# Reading a minibinder interface on a sunfish cystatin-domain protein

Our target is a cystatin domain-containing protein from the ocean sunfish, Mola mola, and the chain we work with may be just one domain of it.

Here is the target: MGVKILRLVSLLALLGKNNCLVGSKHGSVLPGAPINISRDDAGLKQVVLNATYYYNNRSNDAFLFKPAGILSAQRQVVKGIKYLVDFEISRTVCHKRNNRKNLTTCDFQPEGHLHQTLRCHHEVWLIPWENIAKTKVLFCRS

And here is our starting binder, 80 residues long: ESIMEKLYKLFKKYKNFKSFKNFKEFLKDASKILDEFEKEGGSEDGFTFKEVERLIKNIFLSLMKSKEEAKKMVQKLLNQ

Here is the predicted structure of the unmutated complex.
């Protein structure tokens, strides 16, 4: 019990000692180092799913796309959390016009001329306790 | 309950705190989140212990009206 309180106090005490650090403007906080994160990370899966919904909402395609795989990902603690993700989405059999809220029930297109996989790069800043989500980058190409 | 849900609740509980008593309560509640994080292991959310500590610090800074007020709170605690 006391060990974690002491660690928190030590972390917070750096605010009082740290005259040499840049970041006096806007009460800035030094970001943590970016780290590579597991493709199985639960938070990452939601980030990729939300990005896919964003893509589908802007796409003129007749079908919905669904996450097909995560290629790489990083997470960085800033004011909140920044994700940088490279992932793939593939066309499904679900028609965009009849939009379903749950992509998991949409099977991928079978091999053939309707089958298509896109490679996507996504960067998003999340500050959940302020209900802020800002997409900095999302693009997908064949 | 995910770690982000616990952190969100921490922020909401202390959104309007202004007193040193509330600061001490915040530290106790934040410490409990870290204890639970260790007890449950790092498998649920994928966050590291260090990341959670940094997020707690950032929540504290978001709750304070200025960096100077944050420093005053910390200094008062260290002087006890």
């Amino acid at each position: 019990m006391g060990v974690k309180i002491l660690r928190l106090v030590s972390l917070l005490a750096l605010l009082g000692k740290n005259n040499c650090l840049v970041g006096s403007k806007h009460g800035s906080v030094l970001p943590g180092a970016p780290i590579n994160i597991s493709r199985d990370d639960a938070g990452l899966k939601q980030v990729v799913l939300n990005a896919t919904y964003y893509y589908n909402n802007r796409s003129n395609d007749a079908f919905l796309f669904k996450p097909a795989g995560i290629l790489s990902a990083q997470r960085q603690v800033v004011k909140g959390i920044k994700y940088l993700v490279d992932f793939e989405i593939s066309r499904t059999v679900c028609h965009k016009r009849n939009n379903r809220k749950n992509l998991t029930t949409c099977d991928f297109q079978p091999e053939g001329h309707l089958h298509q996989t896109l490679r996507c790069h996504h960067e998003v800043w999340l500050i959940p306790w302020e209900n802020i989500a800002k997409t900095k980058v999302l693009f997908c190409r064949s | 309950e995910s770690i982000m849900e616990k952190l969100y609740k921490l922020f909401k509980k202390y959104k309007n705190f202004k007193s040193f008593k509330n600061f001490k309560e915040f530290l106790k509640d934040a410490s409990k989140i870290l204890d639970e994080f260790e007890k449950e292991g790092g498998s649920e959310d994928g966050f590291t212990f260090k990341e959670v500590e940094r997020l707690i610090k950032n929540i504290f800074l978001s709750l304070m009206k200025s960096k100077e007020e944050a420093k005053k709170m910390v200094q008062k605690l260290l002087n006890q």

The site has two sides. One is a helix near the target's N-terminus, where K4 and R7 sit beside the greasy L8, L11, L12 and L15. The other brings together strand residues R75, V77 and I81, the loop from V78 to G80, and W129. The binder's third helix spans both sides, with its other helices around it.

Every structure and outcome you will see is computed, and none is measured. Each variant swaps binder residues in the best design so far, which I call the template.

## 1. E44->A and L55->Y

Engineered into the template, E44->A and L55->Y are predicted to loosen binding drastically. Beforehand, the binder's loop residue E44 only grazes the target's A42, while L55, on helix 3, nestles against target V77, G80 and W129. Afterward, we have no trustworthy pose to inspect. Tyrosine may be too bulky for that spot, but with both swaps made together, we cannot assign blame.

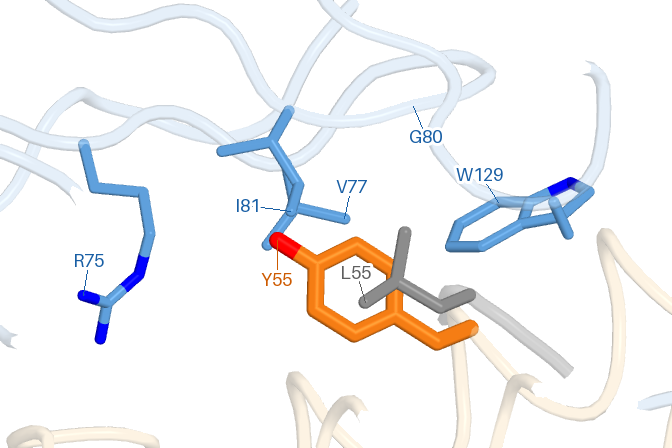
The L55->Y swap near target V77, G80 and W129, with the old side chain gray, the new one orange and target residues blue. Throughout, dashed lines are the polar contacts of just the one model drawn; the text counts only contacts that most of the models share.

## 2. E51->D and E53->Y

With E51->D and E53->Y, the prediction comes back worse than for the template. Both glutamates sit on helix 3 and form salt bridges, E51 with target R75 and E53 with target R7. Aspartate keeps the charge but shortens the reach, and tyrosine gives up the charge altogether. Either might disrupt a pairing, though the variant's placement is too uncertain to tell. We keep the template.

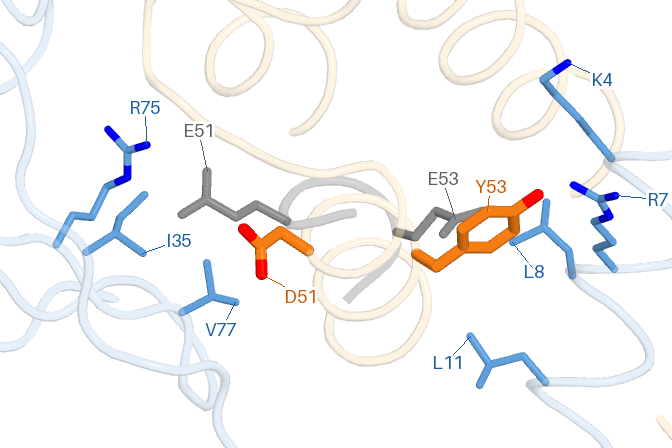
The E51->D and E53->Y swaps, with target R7, R75 and V77 among the residues drawn.

## 3. F47->W

The F47->W variant looks like a better binder in the modelling. This loop position rests against target R75 and I81 with either ring, so I infer that the broader indole covers them more fully. Elsewhere, binder N58 and S62 pick up contacts with target W129 and K57 reaches target L15, while S31 leaves target I5 and N58 loses its hydrogen bond to the target's K79 backbone. This becomes our template.

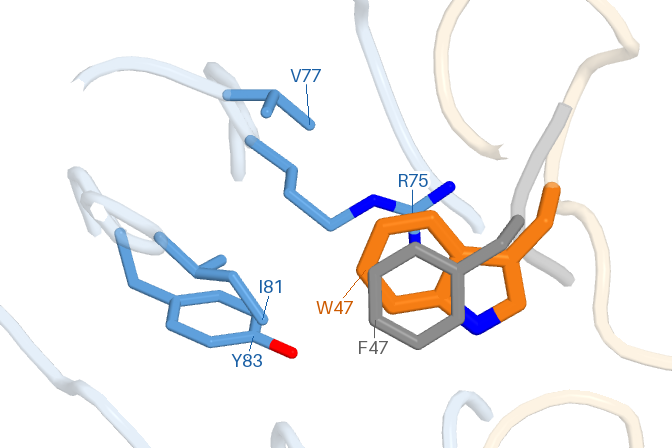
The F47->W swap beside target R75, V77, I81 and Y83.

## 4. K71->R

The K71->R swap seems to do little for predicted binding. On helix 4, the lysine just brushes target L15 and G16. Arginine settles against G16 and donates a hydrogen bond to its backbone. So notice that a new hydrogen bond need not pay, perhaps because water serves about as well at the rim of an interface. The lysine stays.

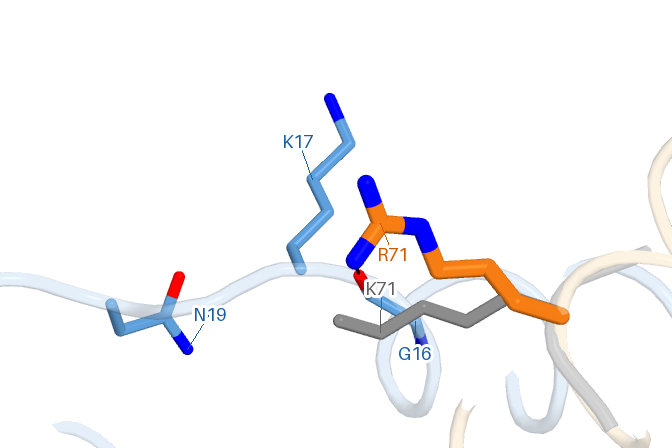
The K71->R swap near target G16, K17 and N19.

## 5. R54->L

For R54->L, the expected effect on affinity is beneficial. The helix 3 arginine hydrogen-bonds to the backbone of target L30 and touches G32 and V77. Leucine keeps only the V77 contact, and binder S31 now leans on target K4 and I5. Why would giving up a hydrogen bond help? Plausibly, leucine fits against valine without the cost of pulling a charge out of water. We carry L54 forward.

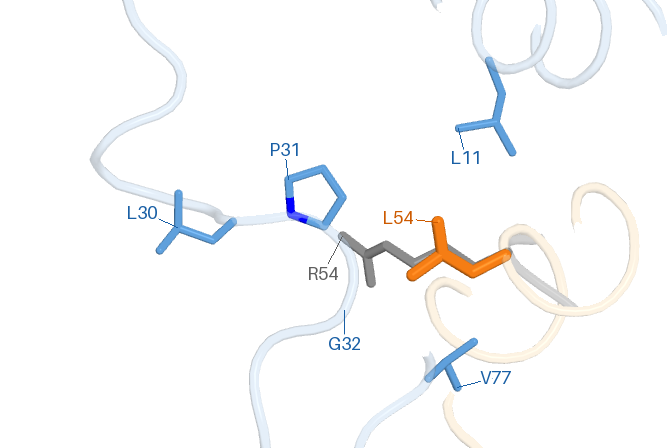
The R54->L swap among target L30, G32 and V77.

## 6. D35->S

Built into the template, D35->S is predicted to leave binding about where it is. The aspartate on helix 2 forms a salt bridge with target K4. Serine hardly reaches that lysine, and binder L34 loses touch with it too. This bridge appears dispensable, possibly because binder E38 can also pair with K4. We stay with D35.

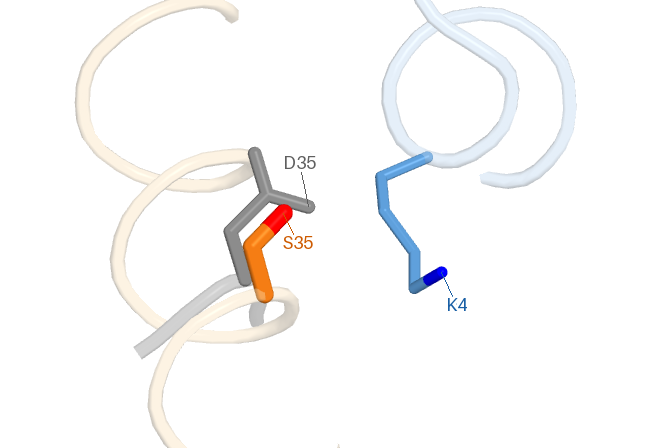
The D35->S swap next to target K4.

## 7. N58->D and F60->Y

Put N58->D and F60->Y together, and the prediction is better than for the template. Both lie on helix 3. Position 58 stays against target K79 and W129, but its hydrogen bonding moves from the backbone of target V78 to that of K79 and G80. A carboxylate is well suited to accepting bonds from backbone NH groups, and the nearby lysine may welcome its charge. At position 60, either ring lies on target L12 and L15. We cannot divide the credit, and both swaps enter the template.

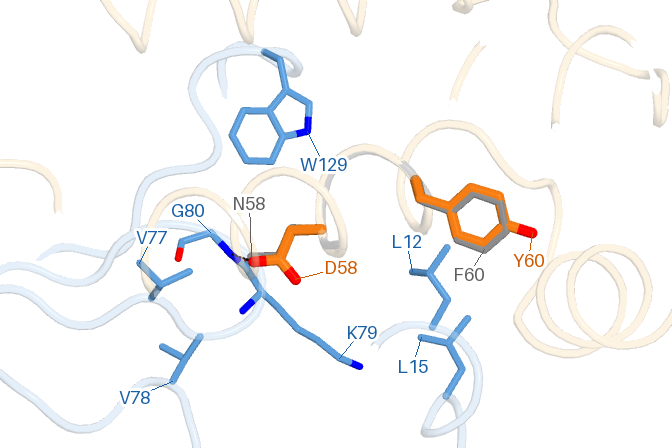
The N58->D and F60->Y swaps, with target L12, L15, K79, G80 and W129.

## 8. D58->E

The D58->E variant looks like a weaker binder in the calculations. Yet glutamate makes the same hydrogen bonds to the backbone of target K79 and G80, and touches K79 and W129 as before. The contacts don't explain the loss. My guess is that the longer, more flexible side chain costs more to hold in place. We keep aspartate.

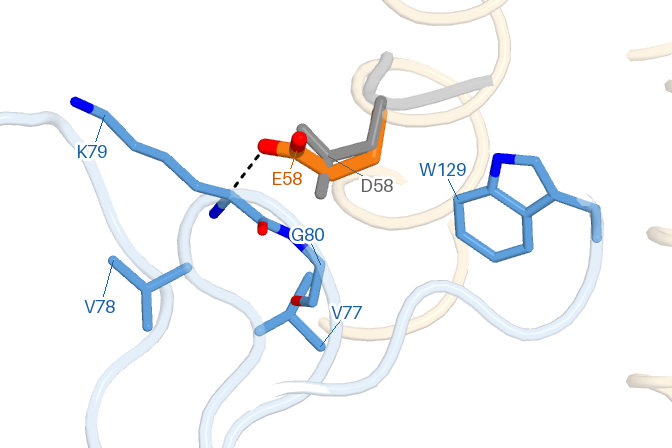
The D58->E swap beside target K79, G80 and W129.

## 9. W47->L

The W47->L swap seems to hurt predicted binding. Tryptophan spans target R75 and I81, whereas leucine reaches only R75. Binder M4 picks up target I81 and L55 picks up G80, apparently without making up the difference. Since tryptophan also outdoes phenylalanine, this loop position seems to reward a broad aromatic face. W47 stays.

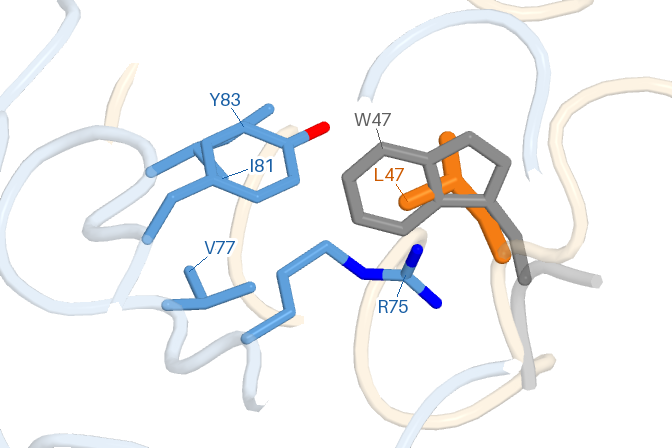
The W47->L swap near target R75, V77, I81 and Y83.

## 10. G46->A and L54->I

For G46->A with L54->I, the expected effect on affinity is severely detrimental. The alanine retains the loop's backbone hydrogen bond to target R75, and the isoleucine retains target V77 and adds P31. Binder D58, however, loses its bond to the target's K79 backbone. These small shifts hardly account for so large a drop. The loop may need a backbone shape that favors glycine, or the beta-branched isoleucine may sit poorly in the helix. We take neither swap.

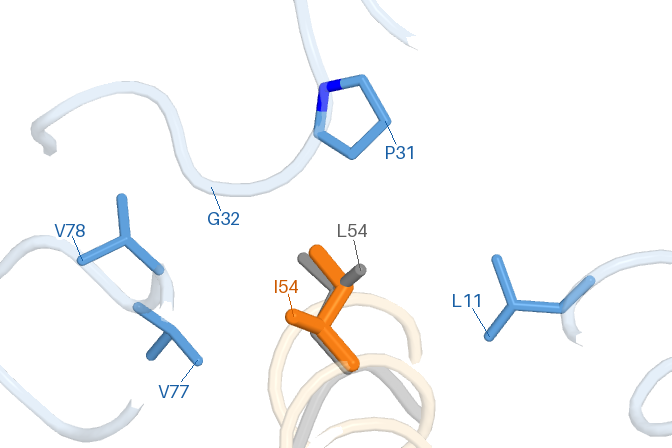
The L54->I swap among target L11, P31, G32 and V77.

## 11. E51->I and L77->E

Introduced into the template, E51->I and L77->E are predicted to weaken binding sharply. In the template, E51 pairs with target R75 and lies against I35 and V77, while the binder's L77, on helix 4, covers target V9. The variant yields no reliable pose. One swap removes a charge from a salt bridge and the other puts a charge on a greasy contact, so either could be responsible. The template stands.

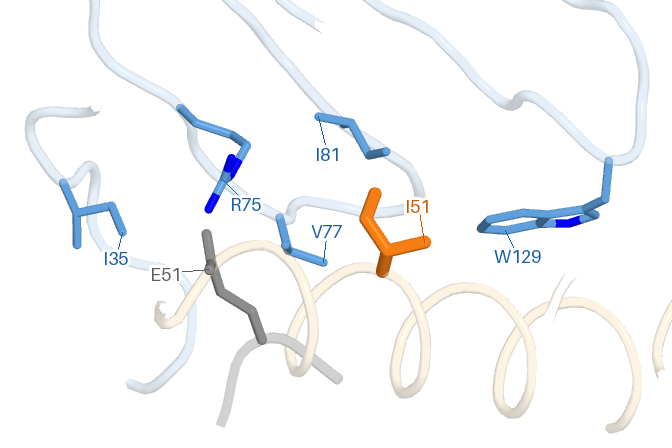
The E51->I swap, laid onto the earlier design's pose, near target I35, R75 and V77.

## 12. E44->D

With E44->D, the prediction comes out about equal to the template's. Neither acid makes a lasting contact with the target, so shortening this loop side chain presumably disturbs little. We keep E44.

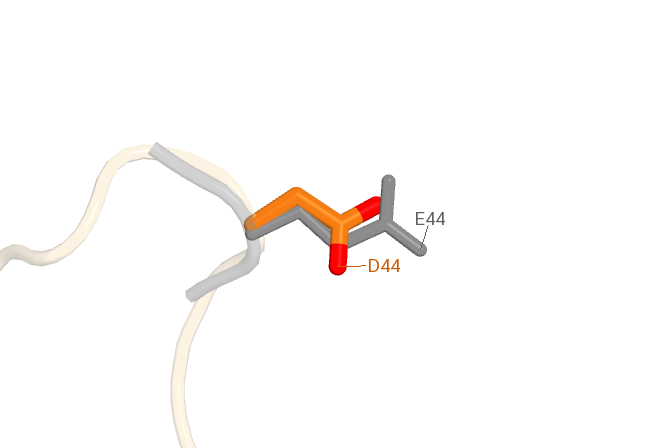
The E44->D swap, with no target residue close enough to draw.

## 13. L55->G

The L55->G variant looks like a far poorer binder in the modelling. Leucine here fits among target V77, I81 and W129, and without it no dependable pose emerges. Glycine offers nothing to fill that hydrophobic space and also tends to destabilize a helix. This time the swap is alone, so we can say position 55 matters. That makes the tyrosine in our first variant more suspect, though it doesn't settle the case. L55 stays.

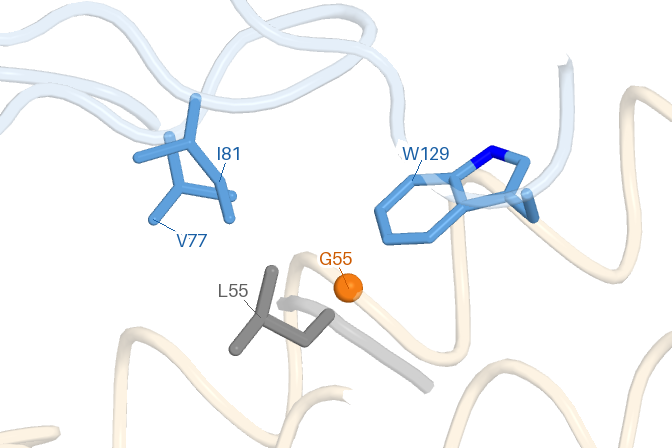
The L55->G swap facing target V77, I81 and W129.

## 14. K57->R

The K57->R swap seems to help predicted binding. The helix 3 lysine lies along target L11, L12 and L15. Arginine keeps L11 and L12, trades L15 for V29, and hydrogen-bonds to the backbone of target L30 and V78. Binder K67 also gains a bond to the target's S28 backbone. The charge is unchanged, so the likely advantage is the forked guanidinium group, which can tie separate target loops together. R57 joins the template.

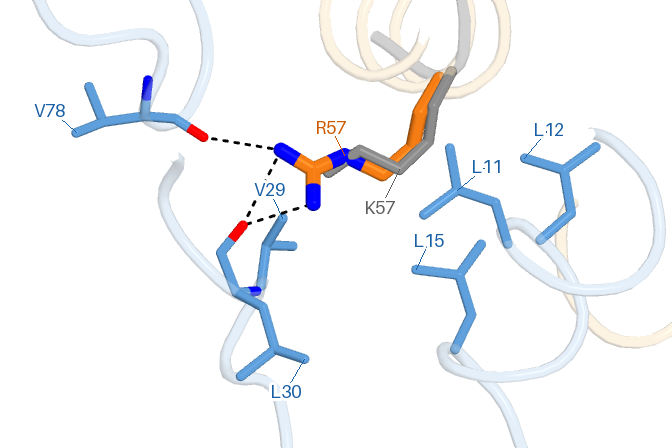
The K57->R swap among target L11, L12, V29, L30 and V78.

## 15. E53->W

For E53->W, the expected effect on affinity is strongly detrimental. Tryptophan finds target L11 and L14, but the glutamate's salt bridge to target R7 is gone. The neighbors shift too: binder L34 loses target K4 and L8, and F49 loses K4, although a few contacts form elsewhere. I infer that the new greasy contact cannot repay the lost charge pair and the disturbed packing, which would also fit the earlier variant carrying tyrosine here. We keep E53.

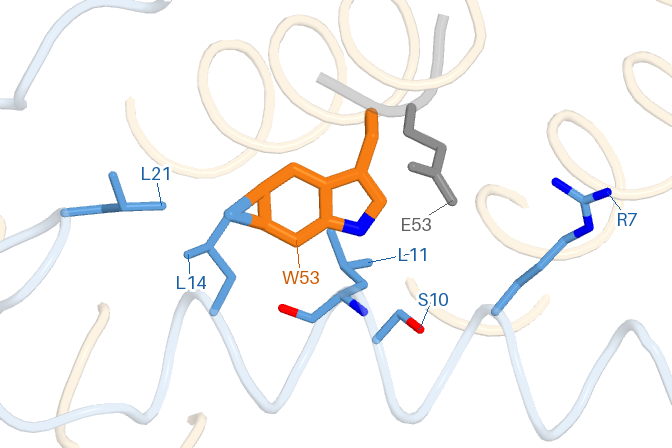
The E53->W swap beside target R7, L11 and L14.

## 16. K71->L

Placed in the template, K71->L is predicted to preserve binding. The lysine now touches target L15 and G16, and leucine touches only G16. With lysine, arginine and leucine all faring alike, this helix 4 position seems to contribute little. The template is unchanged.

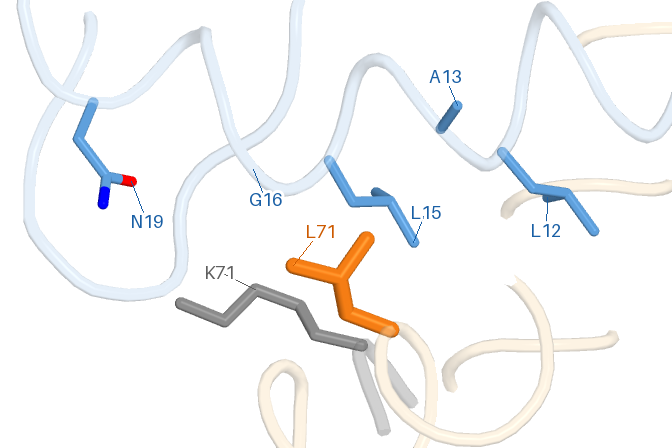
The K71->L swap near target L15 and G16.

## What this target wants

Our best design carries F47->W, R54->L, K57->R, N58->D and F60->Y. It has a confidently modelled interface and is predicted to bind far better than the starting design.

Here is its sequence: ESIMEKLYKLFKKYKNFKSFKNFKEFLKDASKILDEFEKEGGSEDGWTFKEVELLIRDIYLSLMKSKEEAKKMVQKLLNQ

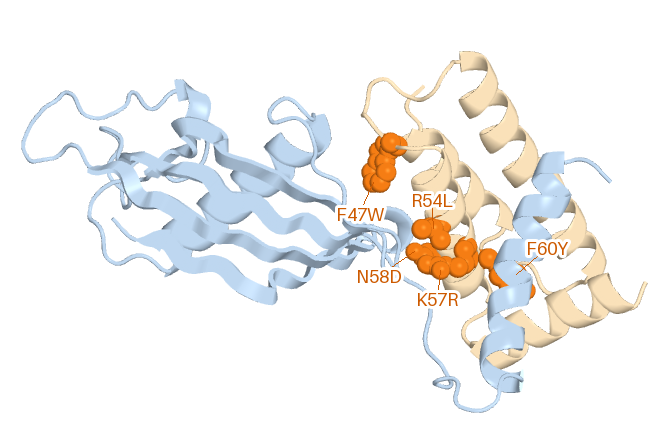
The whole final complex, with the target pale blue, the binder pale orange and the side chains that differ from the start as orange spheres.

So what do the predictions favor? They put most of the interface on the binder's third helix and the loop before it. They favor a broad aromatic at 47, over target R75 and I81, and leucines at 54 and 55, against target V77 and, for L55, W129. They favor arginine at 57 and the short aspartate at 58, both bonding to target backbone. Y60 covers target L12, though its own contribution is never isolated.

They also favor keeping E53 paired with target R7. Retaining G46, E51 and L77 is prudent, with the caveat that each is only changed alongside another swap. Binder positions 35, 44 and 71 tolerate the single swaps tried.

What they disfavor is stripping the side chain from 55, shrinking 47, lengthening the acid at 58, or putting a bulky ring at 53.